# Nanobody substitutions against a ciliate calponin-homology protein

The target is a calponin-homology (CH) domain-containing protein from Ciliophora.

Target sequence: MKSKDMDAPPLSEDELNEIYNWVDSVPLSRPKKHIGRDFADGVLIAEIIQHYVPSIIDIHNYSLAHSVQQKQYNWNTLNAKVFRKMGFQITQKDIDAVIQVIPEAIERILKVIQVKLDMFLEHSEQNQVQKQEKPNEISKNQNQVNHSKSAVNNKQNDKDLVIQDQKETIEILELKIQKLEQLVKLKDSKIQQLTQKLQQAGIK

Starting nanobody, numbered sequentially: EVQLVESGGGLVQAGESLRLSCAASGSISSNAGMGWYRQPPGKQREGVAAIFFDGYTRYAESVKGRFAISKANAKNTVYLQMNSLRPEDTAVYYCKVNDAYSDYWGQGTQVTVSS

Predicted starting complex, target first:
Amino acid sequence: MKSKDMDAPPLSEDELNEIYNWVDSVPLSRPKKHIGRDFADGVLIAEIIQHYVPSIIDIHNYSLAHSVQQKQYNWNTLNAKVFRKMGFQITQKDIDAVIQVIPEAIERILKVIQVKLDMFLEHSEQNQVQKQEKPNEISKNQNQVNHSKSAVNNKQNDKDLVIQDQKETIEILELKIQKLEQLVKLKDSKIQQLTQKLQQAGIK
Amino acid sequence: EVQLVESGGGLVQAGESLRLSCAASGSISSNAGMGWYRQPPGKQREGVAAIFFDGYTRYAESVKGRFAISKANAKNTVYLQMNSLRPEDTAVYYCKVNDAYSDYWGQGTQVTVSS
Repeated sequence: MKSKDMDAPPLSEDELNEIYNWVDSVPLSRPKKHIGRDFADGVLIAEIIQHYVPSIIDIHNYSLAHSVQQKQYNWNTLNAKVFRKMGFQITQKDIDAVIQVIPEAIERILKVIQVKLDMFLEHSEQNQVQKQEKPNEISKNQNQVNHSKSAVNNKQNDKDLVIQDQKETIEILELKIQKLEQLVKLKDSKIQQLTQKLQQAGIK
Repeated sequence: EVQLVESGGGLVQAGESLRLSCAASGSISSNAGMGWYRQPPGKQREGVAAIFFDGYTRYAESVKGRFAISKANAKNTVYLQMNSLRPEDTAVYYCKVNDAYSDYWGQGTQVTVSS
């Protein structure tokens, strides 16, 4: 698999450097010697999420993994239990690229996660402000600091991020509907199995 | 669906040991993680230990060196050996089994460590 086959967008050199600086700023349990190999099992992604939003992740769900099977488990768990709450998912194609340590694969995924983390944290602040803004009161956001992390082109970057987020959100919602329908089918099948077992036990 | 039954809790004195058991009924994914959580009085539930298919274990820093998690695949059972118990280990201990899509919890078993 080549990196150009990924769904996550390619990165400019400036974006790559920004990703490396960002990753360096997060305290992680393992040395960052080779980012592709170090992140392949998804555990360092889980640690990044825990650093920013500990309430949506349980680090005990993730195994430090040497096998492809265990790495796949970790990424499936991130998708189902963490990224879904943040409103997105990483495709199987992109997970495969990360596990195979395809060049730049993890950096492209880290950028997607960074963008979604920023959006998730902004929504949390807006929800807190809306919670505090009761009817008949205007709440001042006195700590509304324009974070310079969005650099020189803040206005244009904000519009591009919103457009990308809306497109990705639509795809994610469609996937959520499909997965929820599959889960309903599985639970219905399990209910039928348990009902049959109860019926068999009641016959005696 | 998976049902979990914890046992082995009780009242002990500081420095003593307990062994918790969690028997799982039903079908557990070969990739499922199994673990123990605890909820101390008046506090949030916190992770204690986890064990995975490949034998990798994870521990909370507060219990490293004192607690050991293990499992018996043939019995669908996970164990928590708790040594050198302290009063701050007093909590309701919960067994958890998770796969990528579902979490299954036990009812909990009380562990009380008196000084």

Every structure and binding verdict here comes from computation rather than experiment.

## CDR2 and the loops near target Tyr73

Problem 1. The nanobody's Ala50 grazes target His60, and its Tyr56 rests on target Ser63 and Leu64. Would Ala50→Gly + Tyr56→Phe be predicted to mature affinity?

Solution. No, predicted affinity erodes sharply, and the starting design remains the current lead. No reliable binding pose emerges, so contacts cannot show whether the missing methyl or hydroxyl matters.

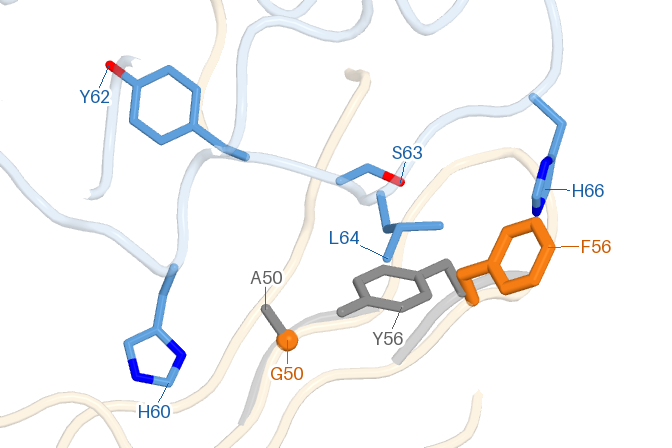
Ala50→Gly + Tyr56→Phe on the earlier pose near target His60, Ser63 and Leu64, with old side chains gray, new ones orange and target residues blue. The close-ups each come from a single predicted structure, whose polar contacts are dashed; the text goes by what most predictions agree on, which may be fewer bonds.

Problem 2. Gly33 brushes target Tyr73, while Ala100 lies against target Asn76 and Thr77. Does Gly33→Ala + Ala100→Pro strengthen the modelled hold?

Solution. Yes, predicted binding strengthens greatly, and both substitutions are kept. Pro100 adds target Tyr73 to its contacts, as does nearby Phe52, while Ala33 still only brushes it. Proline may stiffen CDR3 against this helix, though the pair shares the credit.

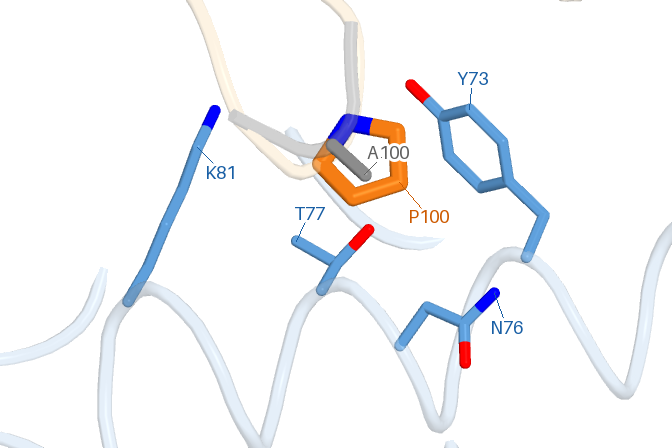
Ala100→Pro beside target Tyr73, Asn76 and Thr77.

Problem 3. Ala32 has no steady contact, and Ser102 skims target Lys81. True or false: Ala32→His + Ser102→Asn would boost predicted affinity.

Solution. True, computed affinity goes up, and both join the current lead. His32 barely reaches target Tyr73 and Asn102 still skims Lys81, so contacts leave the gain unexplained.

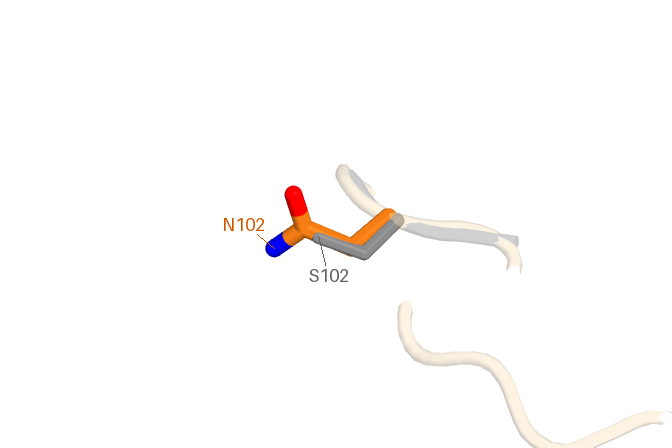
Ser102→Asn, with no target residue close enough to draw.

Problem 4. Phe53 lies against target Gln69, Gln70 and Tyr73, and Pro100 against target Tyr73, Asn76 and Thr77. Could Phe53→Pro + Pro100→Ala cost some modelled grip?

Solution. Yes, the predicted grip loosens greatly, and the pair is dropped. Pro53 only grazes target Gln70, and neither position packs against Tyr73. Uncovering that aromatic ring probably contributes.

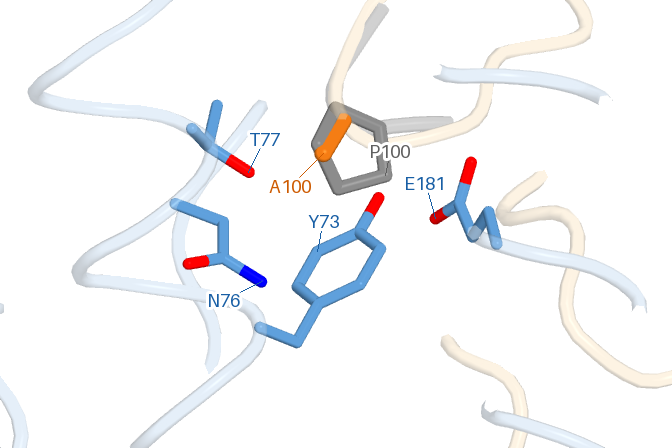
Pro100→Ala beside target Tyr73, Asn76 and Thr77.

## The CDR2 edge near target His60

Problem 5. His32 lightly touches target Tyr73, as Tyr59 does target His60. Would His32→Arg + Tyr59→Glu count as affinity-maturing in the model?

Solution. No, predicted affinity erodes, and the current lead stands. Both contacts remain faint, offering no clear explanation.

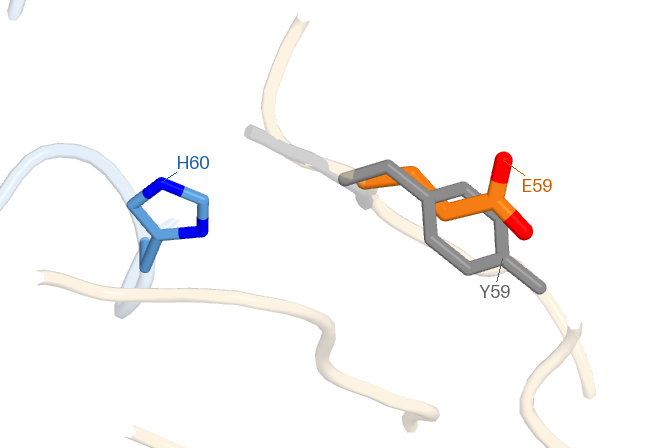
Tyr59→Glu near target His60.

Problem 6. Arg58 hydrogen-bonds to the backbone of target Ile59 and Tyr62 and leans on Ile59 and His60; Tyr59 grazes that histidine. Does Arg58→Val + Tyr59→Leu strengthen predicted binding?

Solution. No, modelled binding gets weaker, so neither is kept. Val58 retains target His60 but cannot form those hydrogen bonds, and Leu59 stays marginal. Either substitution could be responsible.

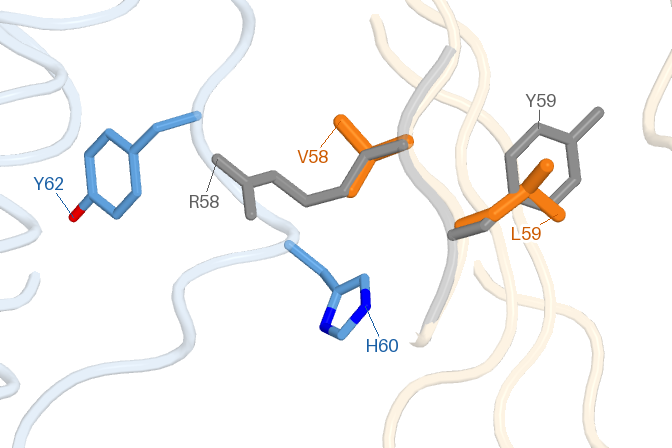
Arg58→Val + Tyr59→Leu beside target His60 and Tyr62.

Problem 7. Asp54 rests on target Gln70, and Arg58 bonds to the backbone of target Ile59 and Tyr62. True or false: Asp54→Val + Arg58→Thr would raise computed affinity.

Solution. False; predicted affinity falls steeply, and the pair is discarded. Val54 shifts to target Gln69 and Thr58 to Ser63. The nanobody's Tyr56 gains contacts, but its Phe53 leaves target Gln70 and Tyr73, suggesting a costly rearrangement of CDR2.

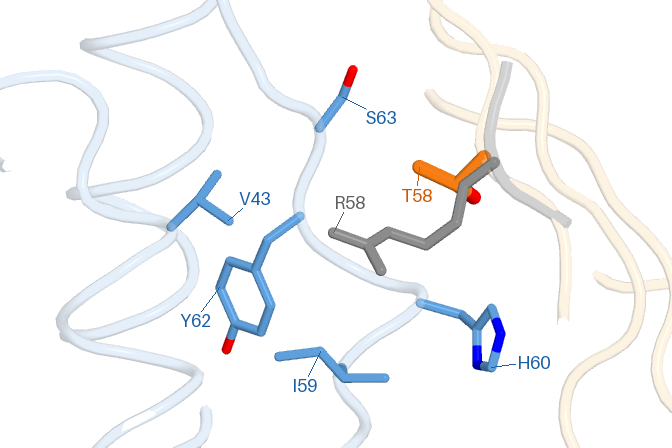
Arg58→Thr near target Ile59, His60, Tyr62 and Ser63.

## Across the three CDRs

Problem 8. Ala33 brushes target Tyr73, and Pro100 covers target Tyr73, Asn76 and Thr77. Could Ala33→Met + Pro100→Glu cost some predicted grip?

Solution. Yes, the modelled grip loosens greatly, and the current lead is unchanged. Met33 reaches target Asn61 and Glu100 hydrogen-bonds to Asn76, but contacts with target Thr77 and Ala80 vanish. The longer side chains may unseat CDR3.

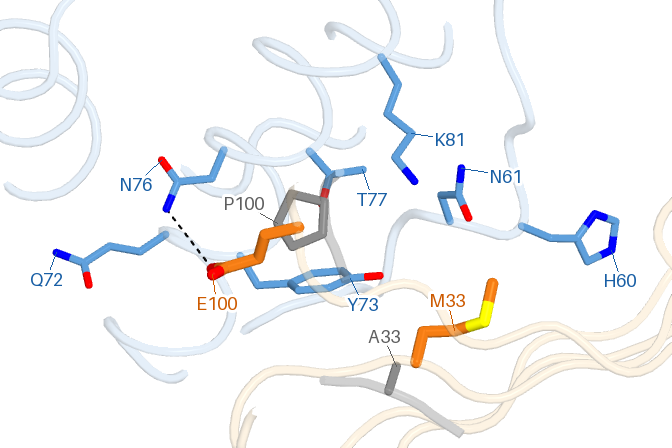
Ala33→Met + Pro100→Glu near target Asn61, Tyr73, Asn76 and Thr77.

Problem 9. Phe53 sits against target Gln69, Gln70 and Tyr73, and Tyr56 against target Ser63. Would Phe53→Pro + Tyr56→Gly be expected to mature affinity?

Solution. No, predicted affinity erodes severely, and both are rejected. No dependable pose forms. As in round 4, losing the Phe53 ring is a plausible cause.

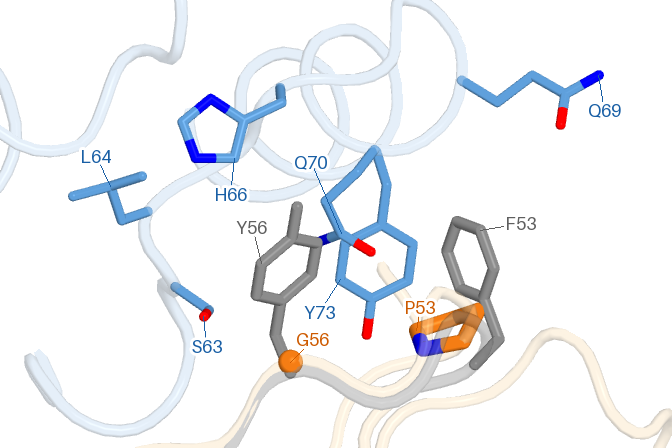
Phe53→Pro + Tyr56→Gly near target Ser63, Gln69, Gln70 and Tyr73.

Problem 10. Tyr56 contacts target Ser63, while Arg58 bonds to the backbone of target Ile59 and Tyr62. Does Tyr56→Gly + Arg58→Val strengthen the computed hold?

Solution. Yes, predicted binding strengthens, and both are carried forward. Gly56 hardly touches target Ser63, while Val58 lies against His60 and Ser63. Glycine may make room for valine there. Each substitution lost with another partner, which casts suspicion on Tyr59→Leu in round 6 and Phe53→Pro in round 9.

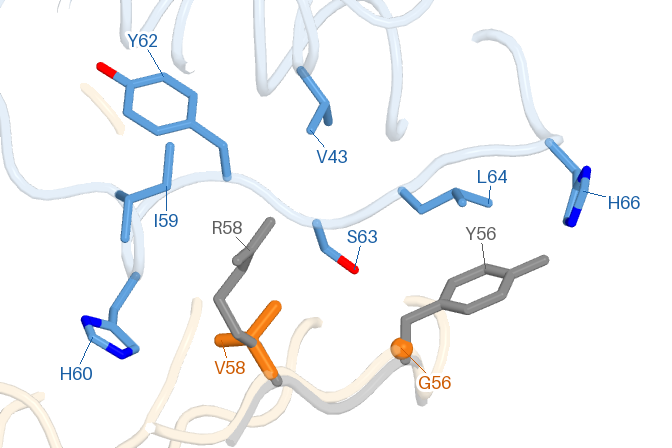
Tyr56→Gly + Arg58→Val near target His60, Tyr62 and Ser63.

Problem 11. His32 skims target Tyr73, and Tyr59 skims target His60. True or false: His32→Thr + Tyr59→Asp would boost modelled affinity.

Solution. False; predicted affinity goes down, and neither is adopted. The contacts stay faint. Every variant replacing Tyr59 has lost, so it may support the nanobody's own structure, though it never changes alone.

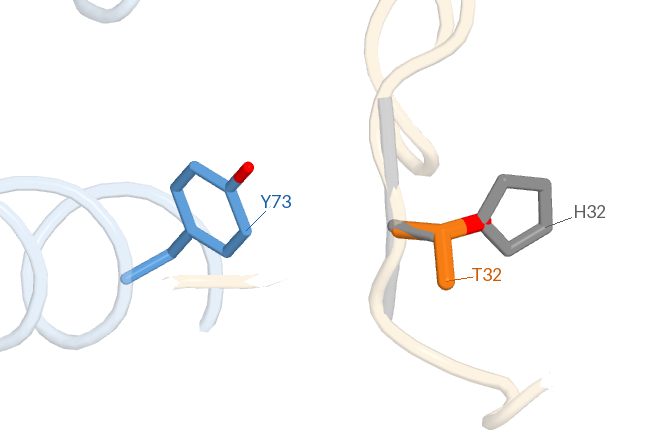
His32→Thr near target Tyr73.

Problem 12. Asp54 rests on target Gln70, Thr57 grazes target Ser63, and Asn98 hydrogen-bonds to target Tyr73. Could Asp54→Ser + Thr57→Leu + Asn98→Ser cost some computed grip?

Solution. No, the predicted grip tightens, and all three enter the current lead. Ser54 hydrogen-bonds to target Gln70, and the nanobody's Asp99 regains a backbone bond to target Lys81 lost in round 10. Leu57 and Ser98 touch only lightly. The new bonds may outweigh the one surrendered at target Tyr73.

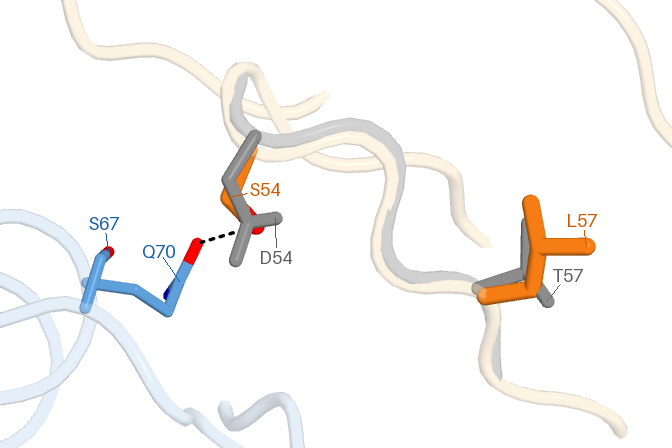
Asp54→Ser + Thr57→Leu near target Ser67 and Gln70.

## The face around target Asn61 and Tyr73

Problem 13. Phe52 spans target Asn61, Tyr62, Ser63, Gln70 and Tyr73. Ser98 brushes target Asn61, Tyr73 and Lys81, and Pro100 covers target Tyr73, Asn76 and Thr77. Would Phe52→Gln + Ser98→Met + Pro100→Gln mature predicted affinity?

Solution. No, computed affinity erodes sharply, and the current lead stays. No credible pose appears. Trading both rings for flexible polar chains probably removes important packing, though Met98 may also interfere.

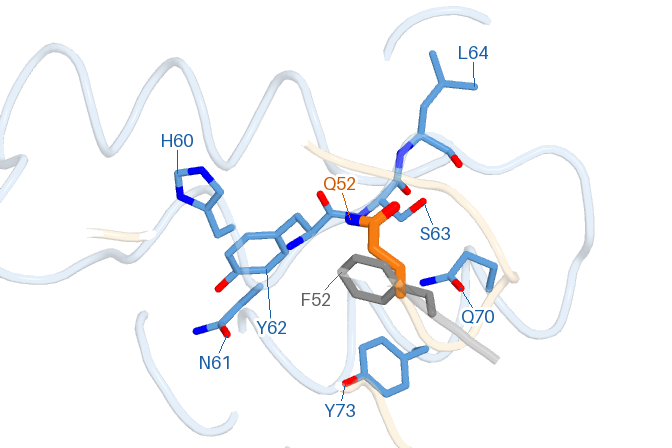
Phe52→Gln on the earlier pose, near target Asn61, Tyr62, Ser63, Gln70 and Tyr73.

Problem 14. Ala50 grazes target His60, while Ser98 brushes target Asn61, Tyr73 and Lys81. Does Ala50→Val + Ser98→Leu strengthen modelled binding?

Solution. No, predicted binding gets much weaker, and both are dropped. With no trustworthy pose, crowding is only a guess. Position 50 has also fared badly with the smaller glycine, so it may need alanine's particular fit.

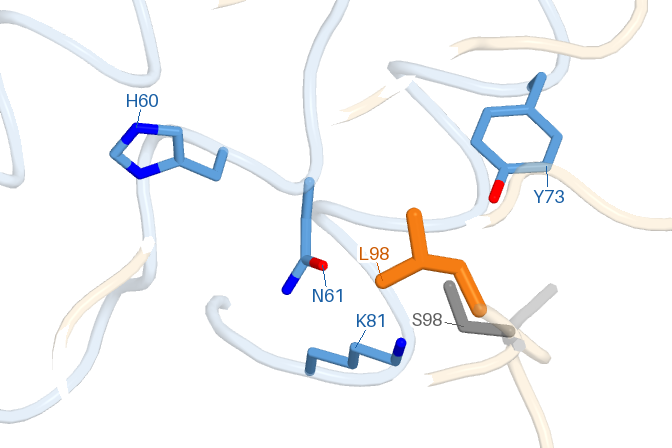
Ser98→Leu on the earlier pose, near target Asn61, Tyr73 and Lys81.

Problem 15. Phe53 lies against target Gln69, Gln70 and Tyr73. Lys96 forms a salt bridge with target Asp58 and a hydrogen bond with Asn61. True or false: Phe53→Ser + Lys96→Tyr would boost predicted affinity.

Solution. False; modelled affinity drops steeply, and neither is kept. Ser53 has no steady contact, and Tyr96 merely grazes target His60 and Asn61. Losing both aromatic packing and a charge pair likely explains the fall.

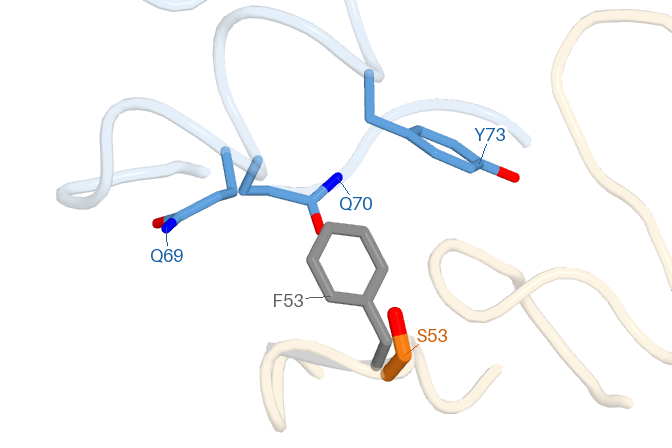
Phe53→Ser near target Gln69, Gln70 and Tyr73.

## The whole interface

The best design comes from round 12 and carries the substitutions of rounds 2, 3, 10 and 12. Its interface is confidently modelled, and its predicted binding far exceeds the starting design's.

Final nanobody: EVQLVESGGGLVQAGESLRLSCAASGSISSNHAMGWYRQPPGKQREGVAAIFFSGGLVYAESVKGRFAISKANAKNTVYLQMNSLRPEDTAVYYCKVSDPYNDYWGQGTQVTVSS

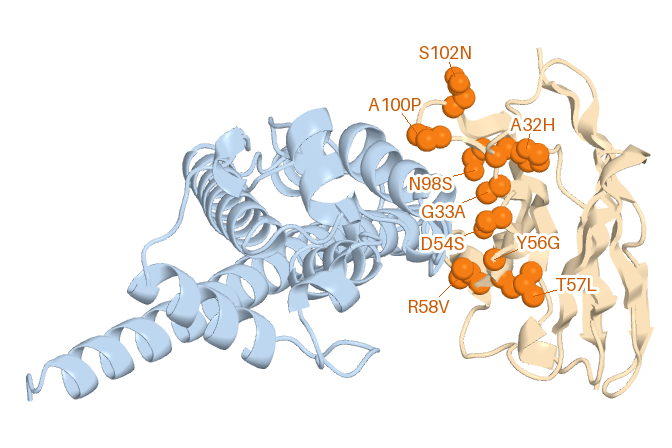
The final complex, with the target pale blue, the nanobody pale orange and side chains that differ from the start as orange spheres.

Because substitutions always come in groups, individual preferences are inferences. The predictions favor rings around target Tyr73: aromatic Phe52 and Phe53, and compact Pro100, which also covers target Asn76 and Thr77. They favor a small polar Ser54 facing target Gln70, and Val58 against target His60 when paired with Gly56.

Polar contacts flank this packing. The nanobody's Lys96 and Tyr37 engage target Asp58, while its Asp103 and the backbone of Asp99 engage target Lys81. Its Tyr101 rests on target Ala80, and its Ala60 backbone bonds to target His60.

On these predictions, avoid removing the rings at nanobody positions 52, 53 and 100 or the positive charge at 96, and avoid large hydrophobic side chains at 98. Be cautious, too, about replacing His32, Ala50 or Tyr59, despite how little they touch the target.